The target was a DUF2490 domain-containing protein from unclassified bacteria, possibly a single domain of it.

Target sequence: MILDSLLAGTILFTSFAMRTPNVEPNPYDYEFSIGISKDFFHINRQWERELGNKYVDDIVWLKYESNFYLKPEYLDKESKSVKYLKLDWRKTLKYLNFGFTTRSDDEDLSTYTTFFSGQIKRTAEINKWTITGSFDGYLVPKDENATFGEILEYETVFDIKYKLTENTLIYNLGQFNKLKGQQFYKAKIGLEFKL

Starting antibody Fv, with heavy (H:) and light (L:) chains each numbered sequentially: VH: EVQLVQSGAEVKKPGESLKISCKGSGYTFTSYWIGWVRQMPGKGLEWMGIINPLNSNTRYSPSFQGQVTISADKSISTAYLQWSSLKASDTAMYYCARYDTYLYAYIFWGQGTLVTVSS VL: DIVMTQSPDSLAVSLGERATINCKSSQSVYNRRLYAIKLAWYQQKPGQPPKLLIYWAIVRYSGVPDRFSGSGSGTDFTLTISSLQAEDVAVYYCQQTLSRPQTFGQGTKVEIK

Predicted starting complex, target first:
């Protein structure tokens, strides 16, 4: 009864993505995901090949209100225990989301870097089509002598969803990113099923 | 201006104890890890270990585990490298350096402390 | 432990010519969740502490001349000095910071031919 109420509106999803080279040499990078999603949580298992290695990740995040969320990320046991916490302190206003991101060191959760972060996101719905574009920007100081936000990192996402049935949609997602001095692209196809 | 200022050169005999220091200034000392690096005469750089001055969490290279003690006194913004019993093979230049957890590199380095251990 | 191996051990290059230093890690130094290649390059001149040149394998630190560049991924990395200057005579080190101990390569001495 309570569990049934928690499962209402839950989305089962599966997806496959390929990444074009982010650095050389990298013959093939891909990911396959299966998970569940709802307004306040997201849980998935992801199988990846990256830089010639295979990984299995369990990804969990929780959302507290529309303006704040906690996003812990963990690597699974097989890919070594690399863990960190990321916390977004942001305000959402219509299509804008901006504020600060605090991220822990991956070897000591007591050490944190805080930087300005923001997103512009627009969604259009036309019949069975849902089209979303977003830009996430991060302004990271290089050191204490840097001007605020001397390092600019970003993620750009384009997503096209087509409603196949009342409970099922297929989507294509493209990503164009600059992170940690690297530029890379991702193309994803996925399927969502509303329970 | 960020600075790491190390204590002066030391001349010691085998079996003596020694504690050298690295004082940080121009930044929040407890916000950054301090690493220690050895350079033996005519040799390369060797990572010895690292300390988080906020909580004194310390990690050692296996080669130095049990051979030295790394510590910090956050009230005076100072990290330390300490031997209880010096050996002639401890003759080297010792650097402290500040680790950046976003760049994943050592940006600021002390001037070095030359330790000479001879009979 | 991740072993860092540099080649060559020493290198003599004429002024204005290109110097190339290789660094190989025994395993990947990439953190895929942070999108970070935890590989740095340092320059050390006689009687001086090391100086950071390159971080994330490919990005020049502030104030480092444009003639220095880093490249590579996974386990194979290269530092290139496009046009060697007299002040570039030094020992160059790579370092991985993915895991502790944060090991250095053995160093490459660059000299003028």
């Amino acid at each position: 009864m309570i569990l049934d109420s928690l499962l209402a509106g839950t989305i089962l999803f599966t997806s496959f993505a390929m990444r074009t080279p982010n650095v050389e040499p990298n013959p093939y990078d891909y990911e396959f995901s299966i998970g569940i999603s709802k307004d306040f949580f997201h849980i998935n298992r992801q199988w990846e090949r990256e830089l010639g290695n295979k990984y299995v990740d369990d990804i969990v995040w929780l959302k507290y209100e529309s303006n704040f969320y906690l996003k812990p990320e963990y690597l699974d046991k097989e890919s070594k225990s690399v863990k960190y916490l990321k916390l977004d302190w942001r305000k959402t206003l219509k299509y804008l989301n901006f504020g600060f991101t605090t991220r822990s060191d991956d070897e000591d959760l007591s050490t944190y870097t805080t930087f300005f972060s923001g997103q512009i996101k627009r969604t259009a719905e036309i019949n069975k089509w849902t089209i979303t574009g977003s830009f996430d920007g991060y302004l990271v100081p290089k050191d204490e002598n840097a001007t605020f936000g001397e390092i600019l990192e970003y993620e750009t996402v384009f997503d096209i969803k087509y409603k196949l049935t009342e409970n099922t949609l297929i989507y294509n997602l493209g990503q164009f990113n600059k992170l940690k001095g690297q530029q890379f692209y991702k193309a994803k196809i996925g399927l969502e099923f509303k329970l | 201006e960020v600075q790491l200022v190390q204590s002066g050169a030391e001349v010691k005999k085998p079996g003596e104890s020694l504690k050298i220091s690295c004082k940080g200034s121009g930044y929040t000392f407890t916000s950054y890890w301090i690493g220690w690096v050895r350079q033996m005469p005519g040799k390369g750089l060797e990572w010895m270990g690292i300390i988080n001055p906020l909580n004194s969490n310390t990690r050692y290279s296996p080669s130095f585990q049990g051979q030295v003690t790394i510590s910090a006194d956050k009230s005076i913004s100072t990290a330390y490298l300490q031997w209880s019993s010096l050996k002639a093979s401890d003759t080297a230049m010792y650097y402290c350096a500040r680790y950046d957890t976003y760049l994943y590199a050592y940006i600021f380095w002390g001037q070095g402390t030359l330790v000479t251990v001879s009979s | 432990d991740i072993v860092m191996t540099q080649s060559p051990d020493s290198l003599a290059v004429s002024l204005g010519e290109r110097a190339t230093i290789n660094c190989k890690s025994s395993q990947s130094v990439y953190n895929r969740r942070l999108y970070a290649i935890k590989l740095a390059w340092y320059q050390q001149k006689p009687g001086q502490p090391p100086k950071l040149l390159i971080y994330w394998a490919i990005v020049r630190y502030s104030g480092v001349p444009d003639r220095f560049s880093g490249s590579g991924s996974g386990t194979d990395f290269t530092l290139t000095i496009s046009s060697l200057q007299a002040e570039d005579v030094a020992v160059y080190y790579c370092q991985q910071t993915l895991s502790r101990p944060q090991t250095f390569g053995q160093g490459t001495k660059v000299e003028i031919k």

Every structure and binding outcome described here came from computational prediction, not from measurement.

The first trial changed L:Tyr35 to Ile in CDR-L1, and the variant underperformed the starting design in silico. Like tyrosine, isoleucine lay against the target's Leu179 and Phe184 (target residues carry no prefix) and kept a backbone hydrogen bond to Gln182. Elsewhere, H:Tyr104 gained a hydrogen bond to Lys180, while heavy-chain contacts with Glu144 and Asp105 were lost. The local contacts did not explain the decline, and tyrosine stayed.

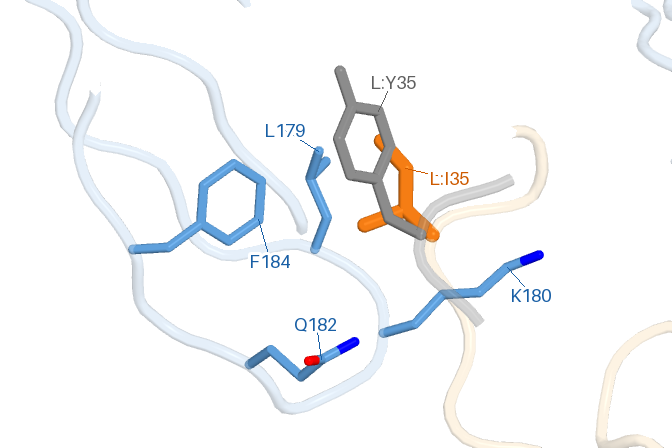
L:Tyr35 to Ile, with the old side chain in gray, the new one in orange, and target residues Leu179, Gln182 and Phe184 in blue. The close-ups each come from a single predicted structure, whose polar contacts are dashed; a bond that most other predictions lack is treated as absent in the text.

With L:Tyr61 to Arg in CDR-L2, computed binding went up. Tyrosine had hydrogen-bonded to Asp143, whereas arginine only grazed Asn145. Other residues engaged Asp105, H:Tyr104 through a backbone hydrogen bond and L:Leu34 through packing, although L:Ser73 lost its bond to Glu24. A positive charge may have suited the acidic loop carrying Asp143 and Glu144 even without a salt bridge. This became the best design so far.

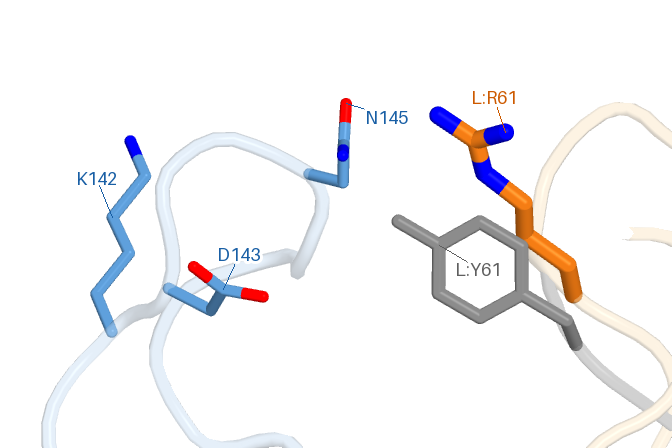
L:Tyr61 to Arg beside Lys142, Asp143 and Asn145.

The next trial combined H:Tyr102 to Asp, L:Tyr30 to Trp and L:Tyr35 to Arg, and the modelled interface deteriorated sharply. H:Tyr102, in CDR-H3, had rested against Phe115 and Lys180 and hydrogen-bonded to Glu153. L:Tyr30 had touched Leu51, and L:Tyr35 had covered Leu179 and Phe184. The variant could not be placed reliably on the target, so there were no new contacts to interpret. All three substitutions were dropped.

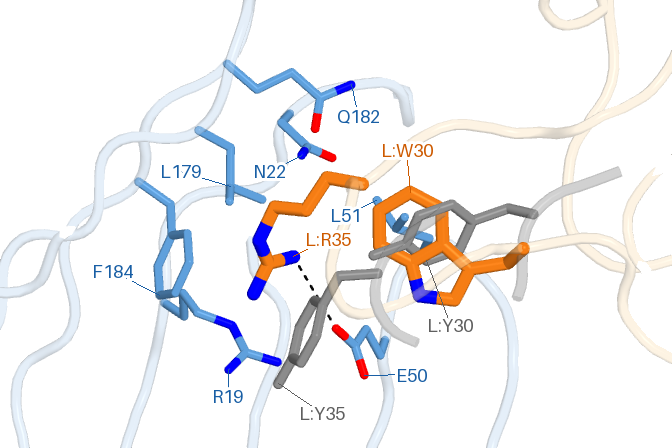
L:Tyr35 to Arg and L:Tyr30 to Trp, with Glu50, Leu51, Leu179 and Phe184.

Tried alone, H:Tyr102 to Asp also underperformed the best design so far by a wide margin in silico. Again the prediction found no trustworthy binding arrangement, so this substitution was enough to account for the preceding result. Aspartate probably failed on two counts, removing the ring that met Phe115 and bringing a negative charge toward Glu153.

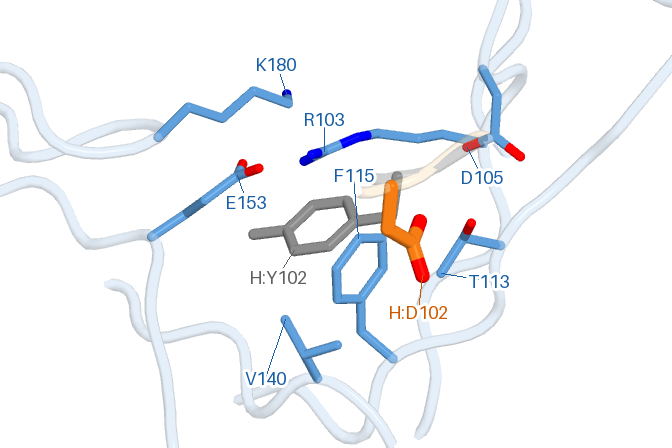
H:Tyr102 to Asp, laid onto the earlier design's pose near Phe115, Glu153 and Lys180.

When H:Tyr104 to Lys, H:Ile107 to Ser and L:Tyr35 to Gly were made together, computed binding fell steeply. The lysine formed salt bridges with Asp105, Asp106 and Glu107, replacing tyrosine's packing against Asp105 and Lys180 and its backbone hydrogen bond. Serine gave up a faint contact with Asn145, and glycine kept the bond to Gln182 but left Leu179 and Phe184 uncovered. The binder also shifted on the target. No single substitution could be blamed, but the new salt bridges did not rescue the set, which was discarded.

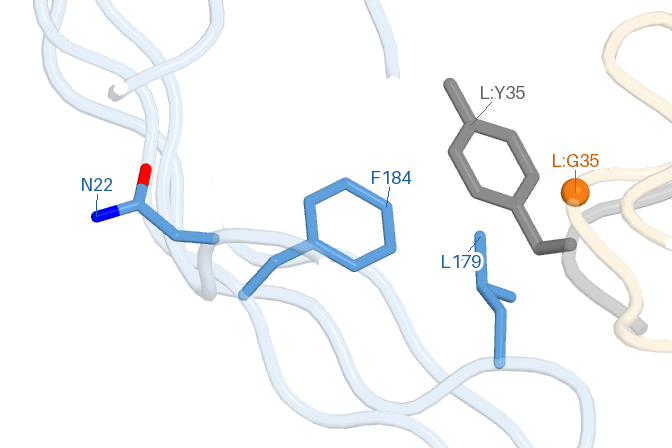
L:Tyr35 to Gly near Asn22, Leu179 and Phe184.

Changing L:Trp56 to Gln in CDR-L2 made the modelled interface deteriorate severely. Tryptophan had lain against Lys180, which glutamine scarcely reached. The binder moved, gaining CDR-L1 contacts with Glu50 and Tyr84 while H:Tyr102 left Phe115 and H:Tyr104 lost its hold on Lys180 and the Asp105 backbone. A broad ring against the lysine's aliphatic stem seemed to help seat CDR-H3 as well, and tryptophan was retained.

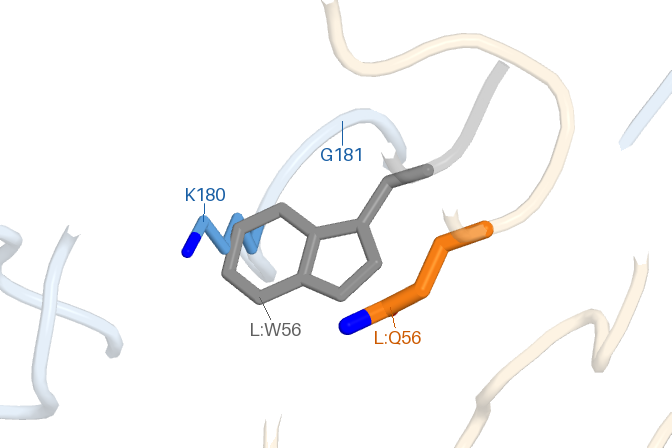
L:Trp56 to Gln next to Lys180 and Gly181.

L:Arg33 to Ser, in CDR-L1, left computed binding about where it was. Arginine's salt bridge to Asp57 and its contact with Lys83 gave way to glancing contacts with Leu75 and Tyr84. Next door, L:Arg32 picked up a salt bridge to Glu50, which may have compensated. With no clear gain, the serine was not adopted.

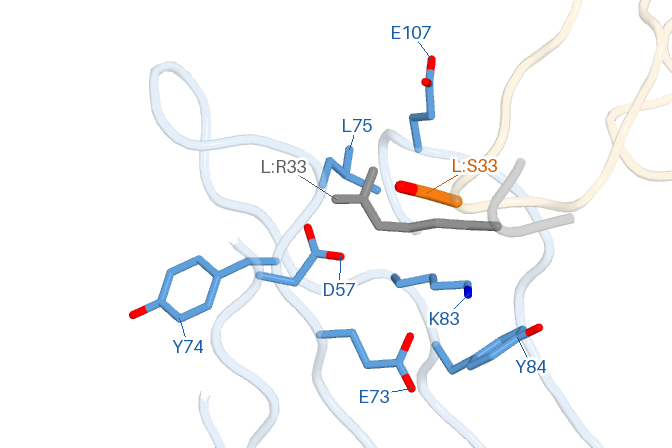
L:Arg33 to Ser among Asp57, Leu75, Lys83 and Tyr84.

A variant carrying H:Leu103 to Arg in CDR-H3 outperformed the best design so far in silico and took its place. Neither side chain made a lasting contact with the target, and the only addition was between L:Leu34 and Asp106. The contacts therefore explained little, although longer-range attraction to the acidic loop around Asp143 was plausible.

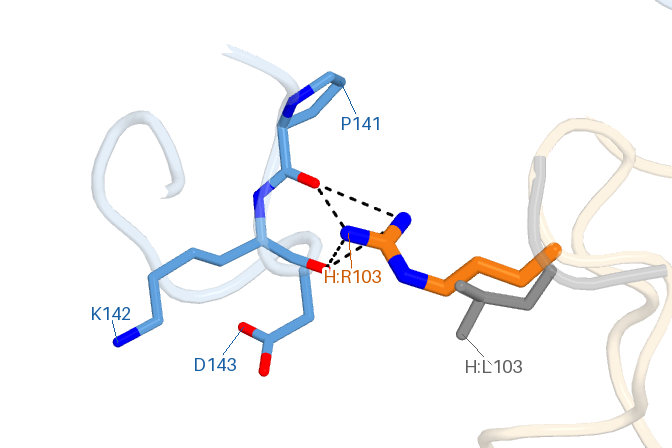
H:Leu103 to Arg near Pro141, Lys142 and Asp143.

H:Thr101 to Asn, H:Tyr102 to Gly and L:Trp56 to Gln came next, and together they sent computed binding far down. Threonine had hydrogen-bonded to Asp105 and touched Thr111, tyrosine had reached Thr113, Phe115, Val140, Glu153 and Lys180, and tryptophan had flanked Lys180. No dependable complex emerged, and the set was dropped. Losing both rings was the likely cause, since each position had already proved sensitive. The asparagine's own effect remained unknown.

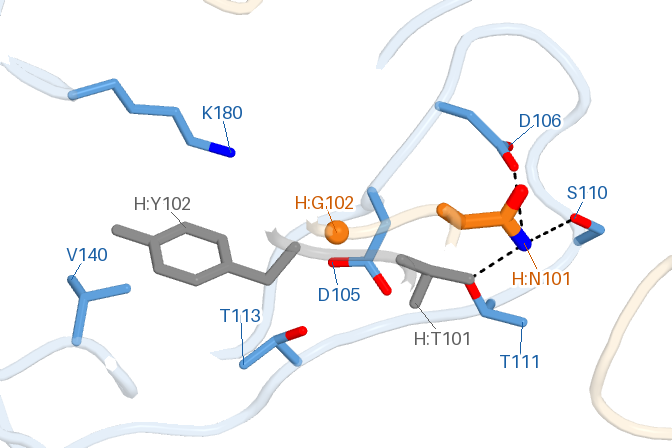
H:Tyr102 to Gly and H:Thr101 to Asn, with Asp105, Thr111, Thr113, Val140 and Lys180.

After L:Lys38 to Asn in CDR-L1, the modelled interface was essentially unchanged in quality. Lysine had formed a salt bridge with Asp106, and asparagine found no stable partner. That bridge apparently contributed little, as can happen when water competes for both charges. Lysine stayed in place.

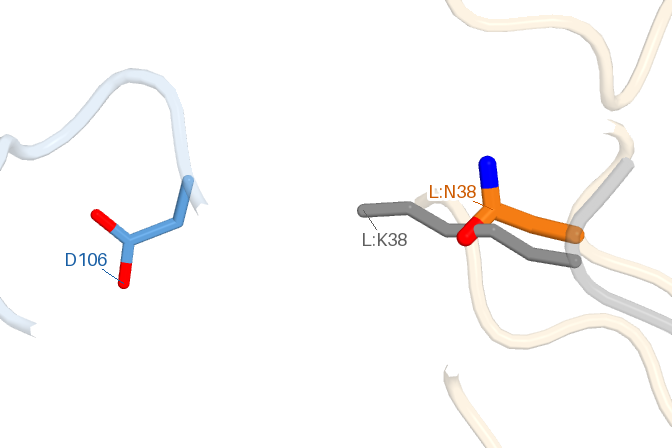
L:Lys38 to Asn opposite Asp106.

The substitution L:Ala36 to His, also in CDR-L1, underperformed in silico. Alanine had just brushed Lys180 and Gln182, while histidine pressed against Lys180. CDR-H3 gained contacts with Asn145, but L:Leu34 and L:Tyr35 lost their backbone hydrogen bonds to Lys180 and Gln182, and L:Arg33 lost a salt bridge to Glu107. The added bulk probably nudged the loop out of position, so alanine was kept.

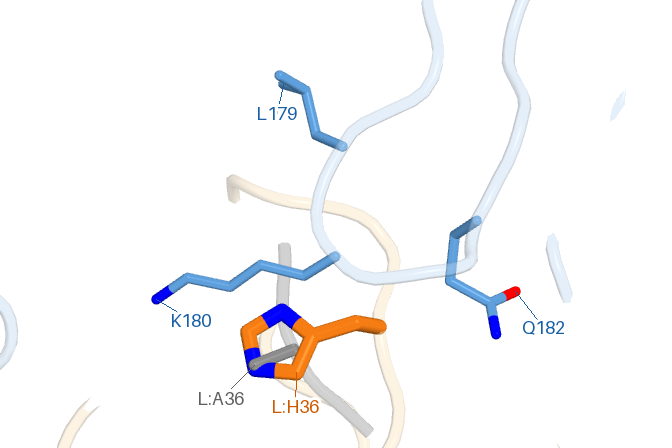
L:Ala36 to His beside Leu179, Lys180 and Gln182.

Reversing a charge with H:Arg103 to Asp drove computed binding down sharply. Where arginine had no persistent partner, aspartate made salt bridges with Lys142 and Lys180. However, H:Thr101 lost its hydrogen bond to Asp105, and L:Arg33 came away from Lys83 and Glu107. The order of preference here, arginine over leucine over aspartate, suggested that complementing the broadly acidic surface mattered more than pairing with individual lysines. Arginine remained.

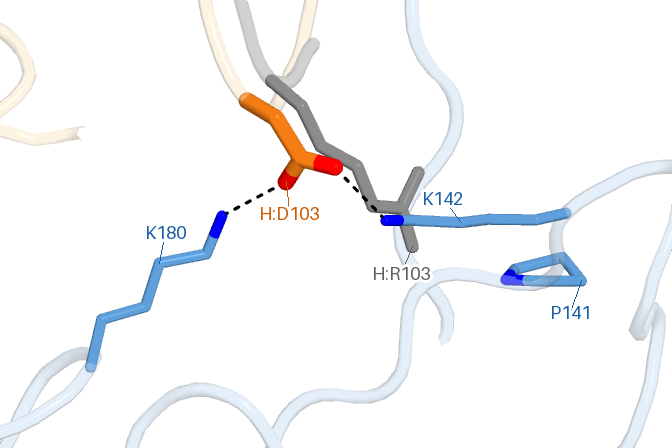
H:Arg103 to Asp near Pro141, Lys142 and Lys180.

L:Ile58 to Ser, in CDR-L2, made no appreciable difference in silico. Isoleucine's contact with Gly181 faded with the smaller side chain, while CDR-H3 added contacts with Asn145 and Ile151. The position appeared tolerant, and the best design so far kept its isoleucine.

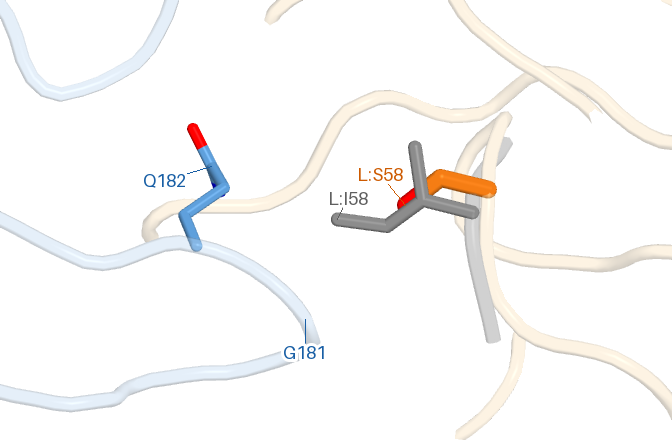
L:Ile58 to Ser next to Gly181 and Gln182.

With H:Ile107 to Leu, L:Leu34 to Tyr and L:Arg100 to Tyr in one trial, the modelled interface improved. L:Tyr34 kept leucine's contacts with Tyr84, Asp105 and Asp106 and its backbone bond to Lys180. It also reached Glu107 and hydrogen-bonded to Ser104 and the backbones of Lys83 and Asp106, a good use of a ring tipped with a hydroxyl. Nearby, L:Asn31 gained a bond to Glu107. H:Leu107 settled against Asn145, where isoleucine had no regular contact, and position 100 in CDR-L3 had no sustained contact before or after. L:Tyr34 looked the likeliest contributor, but it was never tested alone. All three were carried forward.

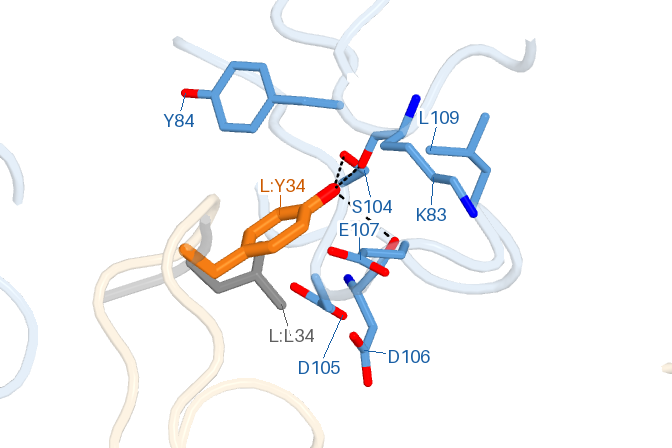
L:Leu34 to Tyr among Lys83, Tyr84, Ser104, Asp105, Asp106 and Glu107.

Computed binding held roughly level under H:Leu107 to Ser, L:Tyr35 to Val and L:Pro101 to Thr. Serine loosened the contact with Asn145, and neither residue at position 101 engaged the target. Valine lost Phe184 but kept Leu179 and the backbone bond to Gln182, while H:Tyr104 gained a hydrogen bond to Lys180. An aromatic ring at position 35 was thus not essential in this combination, despite the earlier isoleucine result. None of the three was adopted.

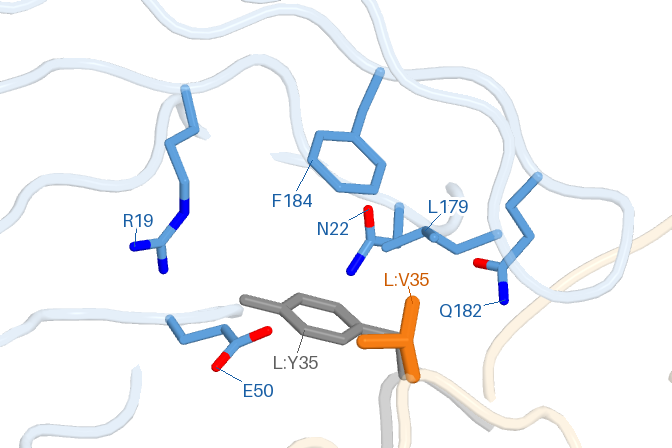
L:Tyr35 to Val with Leu179, Gln182 and Phe184.

L:Ala36 to Arg underperformed heavily in silico. The long side chain went well beyond alanine's light contacts, forming a salt bridge with Glu153 and a hydrogen bond to the Lys180 backbone. At the same time, H:Tyr102 lost its hold on those same residues and H:Arg98 lost its salt bridge to Glu144, although L:Arg33 found new partners in Glu73 and Tyr84. Arginine appeared to compete with the heavy chain for its site. As with histidine, a larger residue here cost established contacts, and it was rejected.

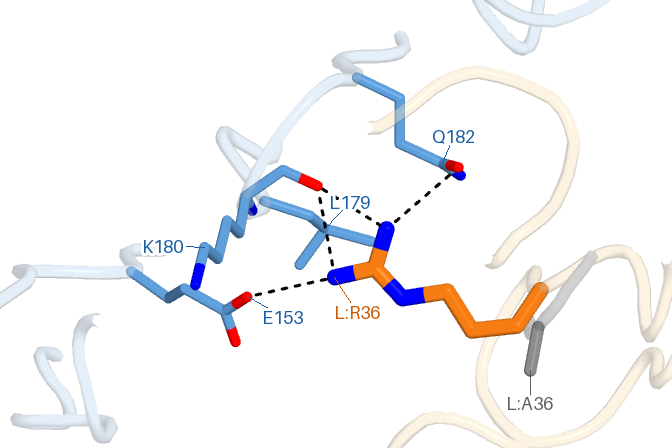
L:Ala36 to Arg near Glu153, Lys180 and Gln182.

The best design overall carried five substitutions: H:Leu103 to Arg, H:Ile107 to Leu, L:Leu34 to Tyr, L:Tyr61 to Arg and L:Arg100 to Tyr. It far outperformed the starting design in silico, with a confidently predicted interface in which H:Arg103 now formed a salt bridge with Asp143.

Its sequence was: VH: EVQLVQSGAEVKKPGESLKISCKGSGYTFTSYWIGWVRQMPGKGLEWMGIINPLNSNTRYSPSFQGQVTISADKSISTAYLQWSSLKASDTAMYYCARYDTYRYAYLFWGQGTLVTVSS VL: DIVMTQSPDSLAVSLGERATINCKSSQSVYNRRYYAIKLAWYQQKPGQPPKLLIYWAIVRRSGVPDRFSGSGSGTDFTLTISSLQAEDVAVYYCQQTLSYPQTFGQGTKVEIK

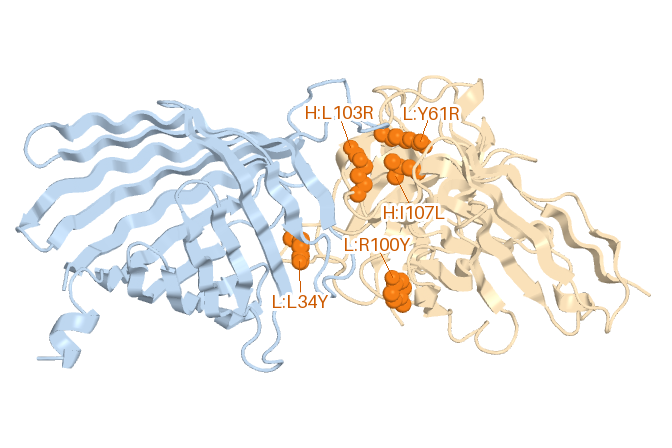
The whole final complex, with the target in pale blue, the binder in pale orange, and side chains that differ from the start as orange spheres.

For this target, the predictions favored aromatic residues around Lys180. H:Tyr102, which met Phe115 and hydrogen-bonded to Glu153, and L:Trp56, which lay against the lysine itself, were the clearest anchors. In CDR-L1, the preferred arrangement had tyrosine at 34 reaching into the Ser104 to Glu107 stretch, a hydrophobic residue at 35 over Leu179 and Phe184, with tyrosine the safest choice, and a small alanine at 36 leaving room for backbone hydrogen bonds to Lys180 and Gln182.

The predictions also favored arginine at H:103 and L:61, near the acidic loop around Asp143. H:Arg98 paired with Glu144 and L:Arg32 with Glu48 and Asp57, though neither was varied, while L:Arg33, L:Lys38 and L:Ile58 could each be replaced at little computed cost. The changes to avoid were stripping the rings from H:102 or L:56, putting aspartate at H:102 or H:103, and adding bulk at L:36. New salt bridges did not raise predicted binding when they came at the expense of the contacts that already seated the binder.